The target is a Sel1 repeat family protein from Zooshikella.

Target sequence: MNTTYDAVLDKAKSAYESNDIENAIALFTYLAQKGVAKACHYLGIIYSFGDGVLRDEQRAEKWQKMLIDILQRHSDDGDTDAMYELAKHYLHGDFVIRNGNKAKTLFFNAANRHHAGAQFQLAMLYKVGTNSCPADHDLYLYWLMKAAYNLQAEAMYYYGLELMRSNKKQASEWFIQEARMKGFWLADFV

Starting minibinder: MITLEDVAELAEKVADFLFKMKLIIGENSDYRKKEKARKELREIEEKFREEIKELYEEVKAAEEQ

Backbone model:
Amino acid sequence: MNTTYDAVLDKAKSAYESNDIENAIALFTYLAQKGVAKACHYLGIIYSFGDGVLRDEQRAEKWQKMLIDILQRHSDDGDTDAMYELAKHYLHGDFVIRNGNKAKTLFFNAANRHHAGAQFQLAMLYKVGTNSCPADHDLYLYWLMKAAYNLQAEAMYYYGLELMRSNKKQASEWFIQEARMKGFWLADFV
Amino acid sequence: MITLEDVAELAEKVADFLFKMKLIIGENSDYRKKEKARKELREIEEKFREEIKELYEEVKAAEEQ
């Protein structure tokens, strides 16, 4: 847990948003050296798009690799948030060669360790279907239920809709109301 | 006659479509092109949010009469 660095990260993001790029880079670089993956992400963006600096793809790629290395190390140490984040990188091919099977394995490992976001991501993969994760309605419902009972807002919304279809209206209303209270905007329209 | 249940079903189908679009965008190997497409998708999502809100309010008002 890096709560000490959260304040510095907020300051770096504020500097970036106010176009104080020199200060933003200095703060993000400090944070990246301390292993803050989000700082590596911002540095990658800054140099990839040339936000207030000359565009530099080699430097951007260096920070992108560092981001993945940090996530991989933390994932190997059992950090479920790192597993979840790394899985998203493999799912979408961001800074790694896209690999749906590796993404699914990482989501599965995090989900079994009670990561609510990973449980919901697995549910959606089984709902929609991909080459690496063929659609499967039973597995969709299984992981959806796990995520919803783990209070993941989007999952609570979707699970509430499934309960409504099963004529369990009181349970459905509870899950929809909880999703609404957590700020999931679609729940406002049920 | 459109009901609030019909509105919820439409919203779910659009959310599923948006999820699929994120996966398709990820098939592109060019990170800058992906980020441009993601920005466009977020703008579409915001427009959808405004339109579904208007439809919901209209249907809700009709059902309360």
């Amino acid at each position: 847990m890096n709560t000490t660095y959260d304040a510095v990260l907020d300051k770096a993001k504020s500097a970036y948003e106010s176009n104080d790029i020199e200060n933003a880079i200095a703060l993000f670089t400090y944070l990246a050296q301390k292993g803050v993956a989000k700082a590596c992400h911002y540095l990658g963006i800054i140099y990839s798009f040339g936000d207030g600096v000359l565009r530099d793809e080699q430097r951007a790629e260096k920070w992108q690799k560092m981001l993945i290395d940090i996530l991989q190390r933390h994932s190997d140490d059992g950090d479920t948030d790192a597993m979840y984040e790394l899985a998203k990188h493999y799912l979408h091919g961001d800074f790694v060669i896209r690999n749906g099977n590796k993404a699914k394995t990482l989501f599965f490992n995090a989900a079994n360790r009670h990561h609510a976001g990973a449980q919901f991501q697995l549910a959606m993969l089984y709902k929609v279907g991909t080459n690496s994760c063929p659609a499967d309605h039973d597995l969709y419902l299984y992981w959806l239920m796990k995520a919803a009972y783990n209070l993941q807002a989007e999952a609570m919304y979707y699970y509430g809709l499934e309960l409504m279809r099963s004529n369990k209206k009181q349970a459905s209303e509870w899950f929809i109301q909880e999703a609404r209270m957590k700020g999931f905007w679609l729940a406002d329209f049920v | 006659m459109i009901t609030l249940e019909d509105v919820a079903e439409l919203a779910e189908k659009v959310a599923d479509f948006l999820f699929k679009m994120k996966l398709i965008i990820g098939e592109n190997s060019d990170y800058r092109k992906k980020e441009k497409a993601r920005k466009e998708l977020r703008e579409i999502e915001e427009k959808f949010r405004e339109e579904i809100k208007e439809l919901y309010e209209e249907v809700k008002a009709a059902e309360e009469q």

All structures and outcomes here are computed predictions, plausible but untested by experiment.

## Round 1: Two glutamates on helix 2

The binder first receives E35Q and E45L. Its Glu35 rests against target Phe49, while Glu45 only grazes target Trp185.

Predicted binding is about the same, so the starting design remains the baseline. Gln35 keeps the Phe49 contact, and Leu45 hardly reaches Trp185, suggesting that neither negative charge is essential.

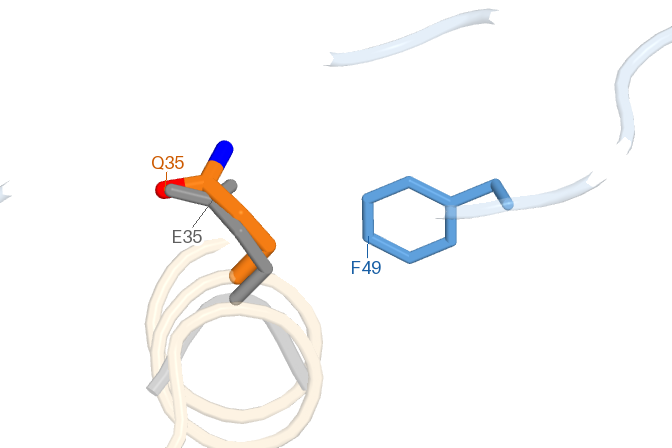
E35Q beside target Phe49, with the old side chain in gray, the new one in orange and the target in blue. Here and below, any dashes link polar atoms that lie close in one sampled model; the text follows the consensus of the predictions, so the two can differ.

## Round 2: The N-terminus and position 45

M1S changes a loop residue with no lasting target contact, and E45Q neutralizes the glutamate at the fringe of target Trp185.

The pair outperforms the baseline in silico and is carried forward. Gln45 now lies against Trp185, as does binder Leu18. Binder Ala11 meets target Leu186, and binder Asp16 hydrogen bonds to target Tyr158. A neutral amide may suit the indole ring better than a carboxylate does, though the two edits are not tested separately.

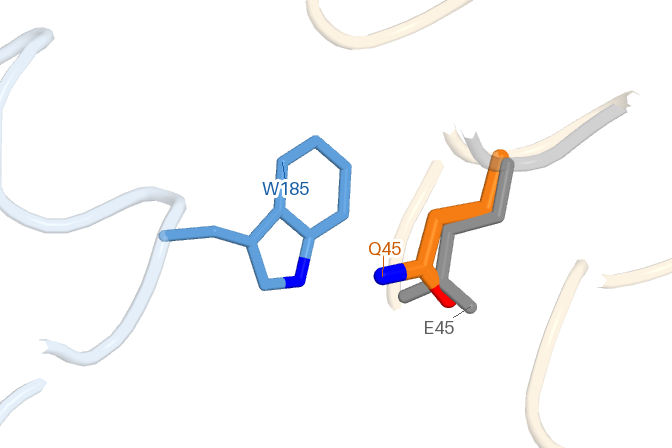
E45Q next to target Trp185.

## Round 3: Two lysines

K22S shortens a lysine that brushes target His92. K53I puts a branched hydrocarbon in place of one that leans on target Phe189.

The modelled interaction gets much weaker. Ile53 contacts target Trp185 instead, and binder Leu18 and Gln45 both lose their hold on that ring. The binder appears to settle into a less favorable position, for which either edit could be responsible.

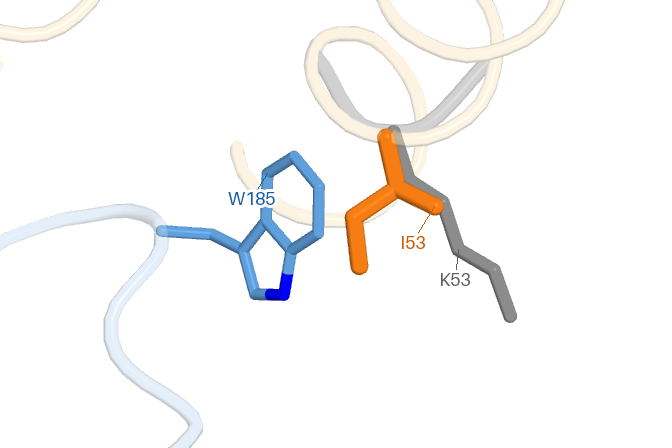
K53I near target Trp185, with the old binder overlaid on the new pose.

## Round 4: Trading lysine and arginine

K34R and R38K swap two positive side chains that both form salt bridges with target Asp94. Binder Lys34 also hydrogen bonds to the backbone of target His92 and Gly93.

This is predicted to destabilize the complex severely. Both salt bridges survive, but Arg34 loses the His92 bond, and the distant bond from binder Asp16 to target Tyr158 disappears. Charge alone seems insufficient: this target loop may fit lysine's compact ammonium better than arginine's broad, flat tip.

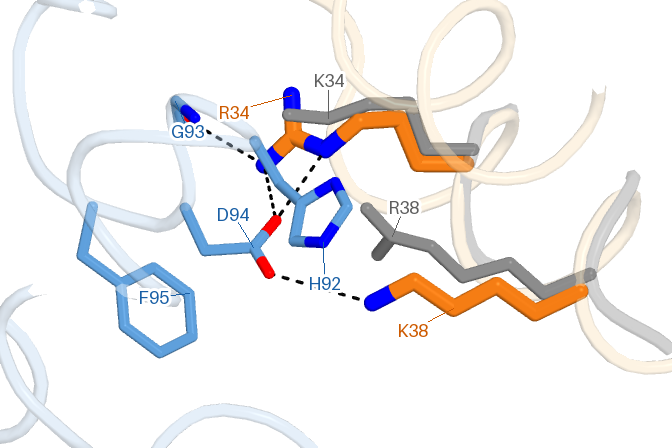
K34R and R38K at the target loop of His92, Gly93, Asp94 and Phe95.

## Round 5: Positions 27 and 34

E27Q neutralizes a glutamate just within reach of target Arg98. K34S shortens the lysine that engages target His92, Gly93 and Asp94.

Predicted binding is far weaker. Gln27 settles against Arg98, but Ser34 has no stable partner. Serine is probably too short to reach the loop's backbone, and it offers Asp94 no charge.

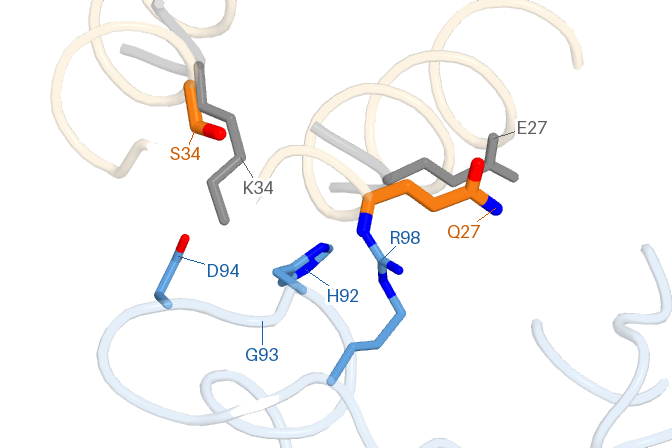
K34S and E27Q with target His92, Gly93, Asp94 and Arg98.

## Round 6: Valine and leucine on helix 2

E35V and Q45L make two binder positions hydrophobic. In the baseline, Glu35 touches target Phe49 and Gln45 touches target Trp185.

The design underperforms in silico. Val35 still meets Phe49, but Leu45 and binder Leu18 both let go of Trp185. Leucine also failed to engage that ring in round 1, so glutamine seems the better fit, even beside an aromatic partner.

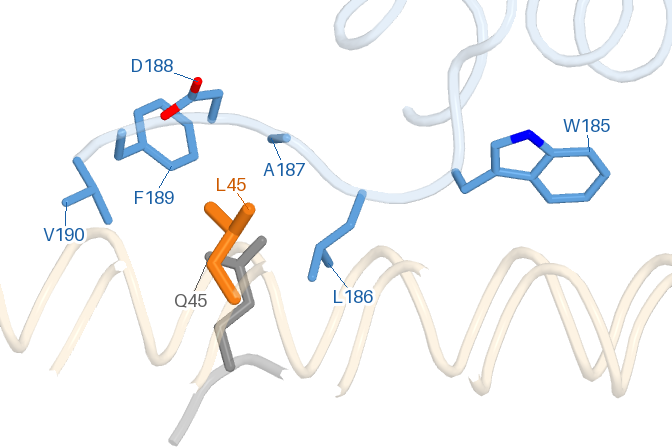
Q45L alongside the target stretch from Trp185 to Val190.

## Round 7: A ring and a loop residue

F19Y adds a hydroxyl to the ring that nestles among target Met124, Leu125 and Val128. S29A alters a binder loop residue with no regular target partner.

The modelled interaction is essentially unchanged, and neither edit is kept. Tyr19 gains a hydrogen bond to target Gln121 but loses Leu125, which may be an even trade.

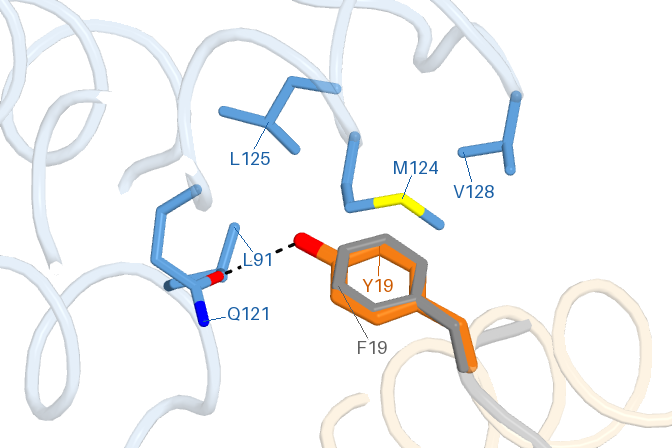
F19Y among target Leu91, Gln121, Met124, Leu125 and Val128.

## Round 8: Positions 31 and 49

Y31F removes the hydroxyl from a ring lying against target Asp94 and Phe95. R49V replaces an arginine that spans target Trp185 and Phe189.

Together they are predicted to impair binding. Phe31 keeps Phe95 and exchanges Asp94 for target Ile45, while Val49 still touches both aromatic rings. Binder Ala11 also parts from target Leu186. Perhaps valine covers less surface, or tyrosine better suits the polar loop, but the contacts do not settle it.

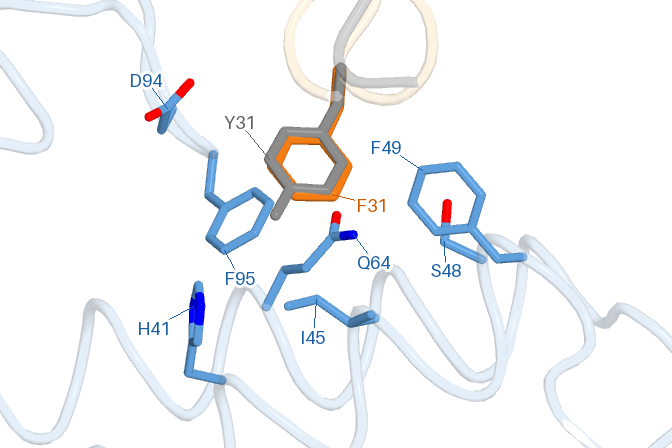
Y31F with nearby target residues, including Ile45, Phe49, Asp94 and Phe95.

## Round 9: Smaller residues on helix 1

A15G removes a methyl group that skims target Tyr158 and Leu186. K20A trims a lysine resting on target Val128.

Predicted binding is stronger, and this design becomes the baseline. Gly15 remains a marginal contact, and Ala20 leaves the interface. Binder Lys22 gains a backbone hydrogen bond with target His92, while binder Ala11 loses Leu186 and binder Asp16 loses its Tyr158 bond. These changes do not readily explain the gain, though removing a positive charge near target Lys127 might help.

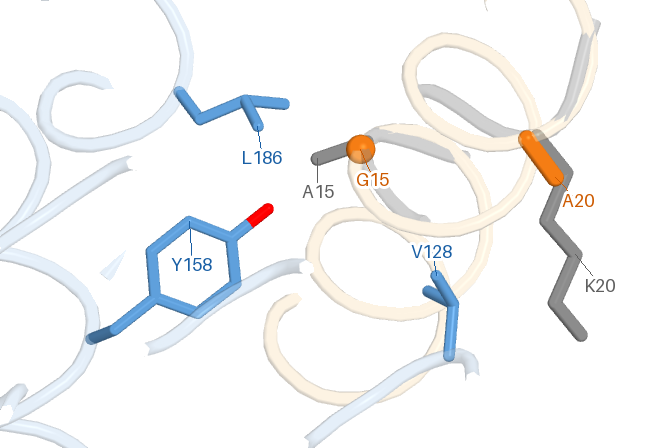
A15G and K20A with target Val128, Tyr158 and Leu186.

## Round 10: Moving a lysine along

K34A and E35K shift a positive charge by one position. Binder Lys34 holds target His92, Gly93 and Asp94, and Glu35 sits against target Phe49.

The modelled interaction gets weaker. Ala34 loses the loop entirely, and Lys35 simply inherits the Phe49 contact. Neighbors in a helix point about 100 degrees apart, which probably explains why the new lysine cannot stand in.

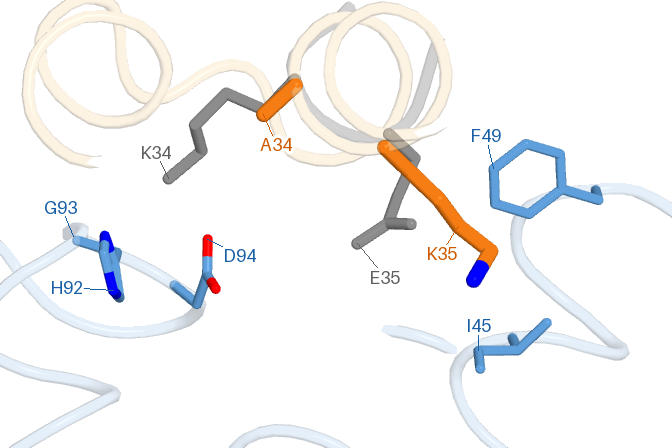
K34A and E35K with target Ile45, Phe49, His92, Gly93 and Asp94.

## Round 11: Both ends of helix 1

V7F enlarges a valine at the edge of target Phe189, and E27A shrinks the glutamate that grazes target Arg98.

Compared with the baseline, this design underperforms in silico. Neither new residue makes more than glancing contact. Binder Val14 gains target Trp185 as binder Leu18 loses it, and binder Asp16 bonds to target Tyr158 again. The Leu18 loss may outweigh those gains, though the cause is unclear.

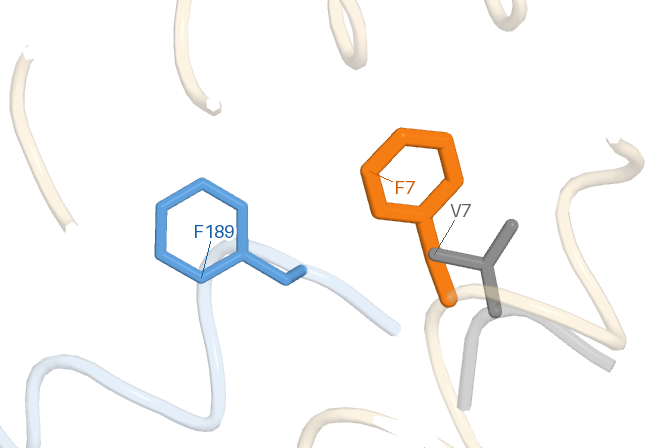
V7F near target Phe189.

## Round 12: Positions 12 and 19

E12M replaces a glutamate that forms salt bridges with target Lys127 and Arg165, shares a backbone hydrogen bond with Tyr157, and touches Tyr158 and Leu161. F19W enlarges the ring facing target Met124, Leu125 and Val128.

Predicted binding is much weaker. Met12 retains the packing but loses both salt bridges and the hydrogen bond, although binder Glu9 picks up Arg165. Trp19 keeps its neighbors and adds a hydrogen bond to target Gln121, so the missing glutamate is the likelier cause.

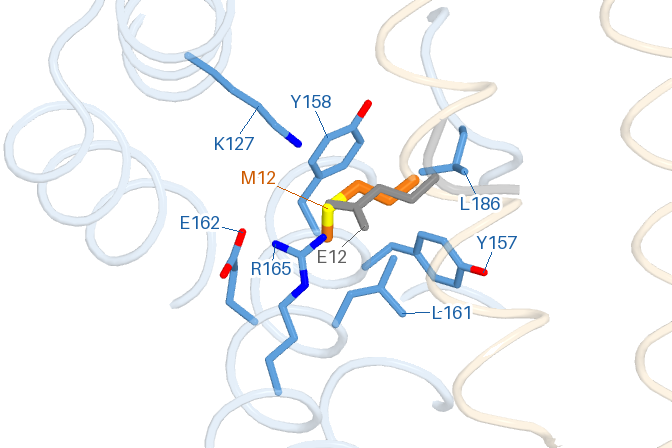
E12M among target Lys127, Tyr157, Tyr158, Leu161, Glu162, Arg165 and Leu186.

## Round 13: Positions 11 and 52

A11G removes a methyl group in faint contact with target Tyr157 and Leu186. I52L moves the branch point of a side chain lying against target Phe189.

The edits are predicted to stabilize the complex, and both join the baseline. Leu52 reaches target Trp185 as well as Phe189, while Gly11 stays peripheral. Binder Val14 also meets Trp185, and binder Asp16 hydrogen bonds to target Tyr158. Leucine's shape may suit the aromatic pair, and glycine may let helix 1 sit closer.

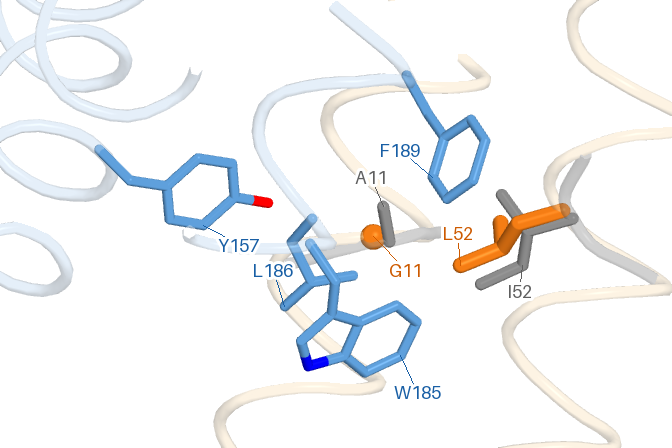
I52L and A11G with target Tyr157, Trp185, Leu186 and Phe189.

## Round 14: Aspartate and histidine

E35D shortens the acid beside target Phe49. R49H introduces a ring where arginine lies across target Trp185 and Phe189.

Predicted binding holds about level, leaving the baseline in place. Both new residues keep the same partners, and binder Arg32 gains a salt bridge with target Glu57. Histidine's flat ring may mimic arginine's planar tip.

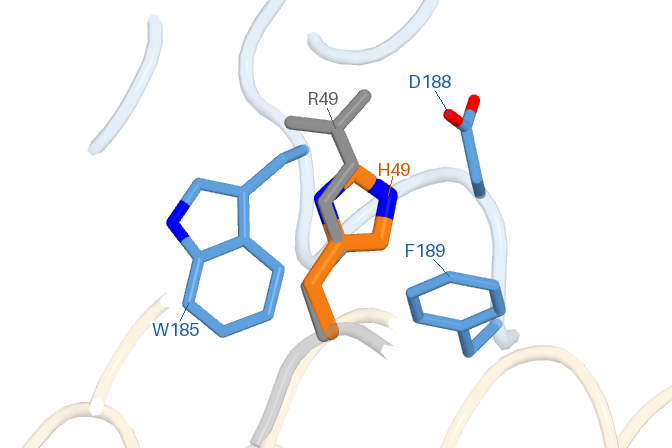
R49H beside target Trp185, Asp188 and Phe189.

## Round 15: Positions 49 and 52

R49K and L52W alter two binder residues that each touch target Trp185 and Phe189.

This combination is predicted to impair binding. Lys49 keeps both partners, but Trp52 contacts only Phe189, and binder Leu18 also loses Trp185. Tryptophan may be too bulky here, and lysine lacks the flat group that arginine and histidine share.

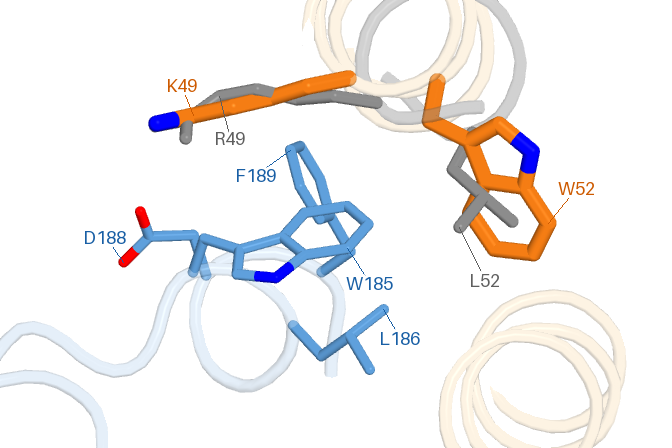
R49K and L52W with target Trp185, Leu186, Asp188 and Phe189.

## What this target wants

The best design comes from round 13 and carries M1S, A11G, A15G, K20A, E45Q and I52L. It far outperforms the start in silico, and its interface is modelled with confidence.

Final sequence: SITLEDVAELGEKVGDFLFAMKLIIGENSDYRKKEKARKELREIQEKFREELKELYEEVKAAEEQ

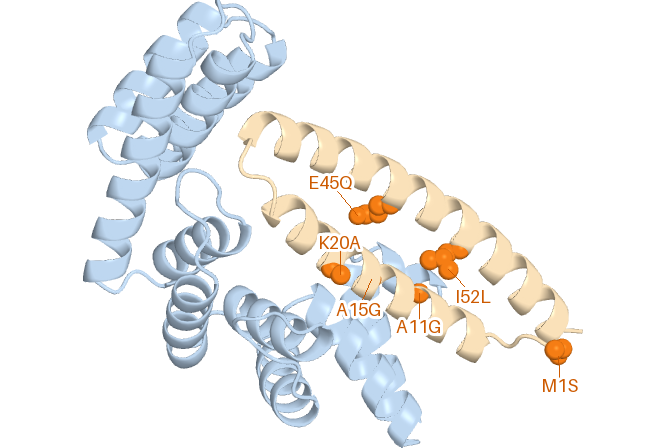
The final complex, with the target in pale blue, the binder in pale orange and side chains that differ from the start as orange spheres.

The predictions favor two polar anchors. Binder Lys34, supported by Arg38, grips the target loop from His92 to Asp94, and every design replacing it fares worse. Binder Glu12 and Asp16 together meet target Lys127, Tyr158 and Arg165. Between these anchors, an aromatic ring at binder position 19 covers the target's hydrophobic Met124, Leu125 and Val128.

Around target Trp185 and Phe189, the models favor binder leucines at 18 and 52, glutamine at 45, and arginine or histidine at 49. Small residues at binder positions 11, 15 and 20 accompany gains, though each is tested only with another edit. Position 35 appears to tolerate glutamate, glutamine or aspartate.

The predictions argue against removing the anchor charges, treating lysine and arginine as interchangeable, or adding large rings at binder positions 7 and 52. Every edit pair that pulls binder Leu18 off target Trp185 also weakens predicted binding.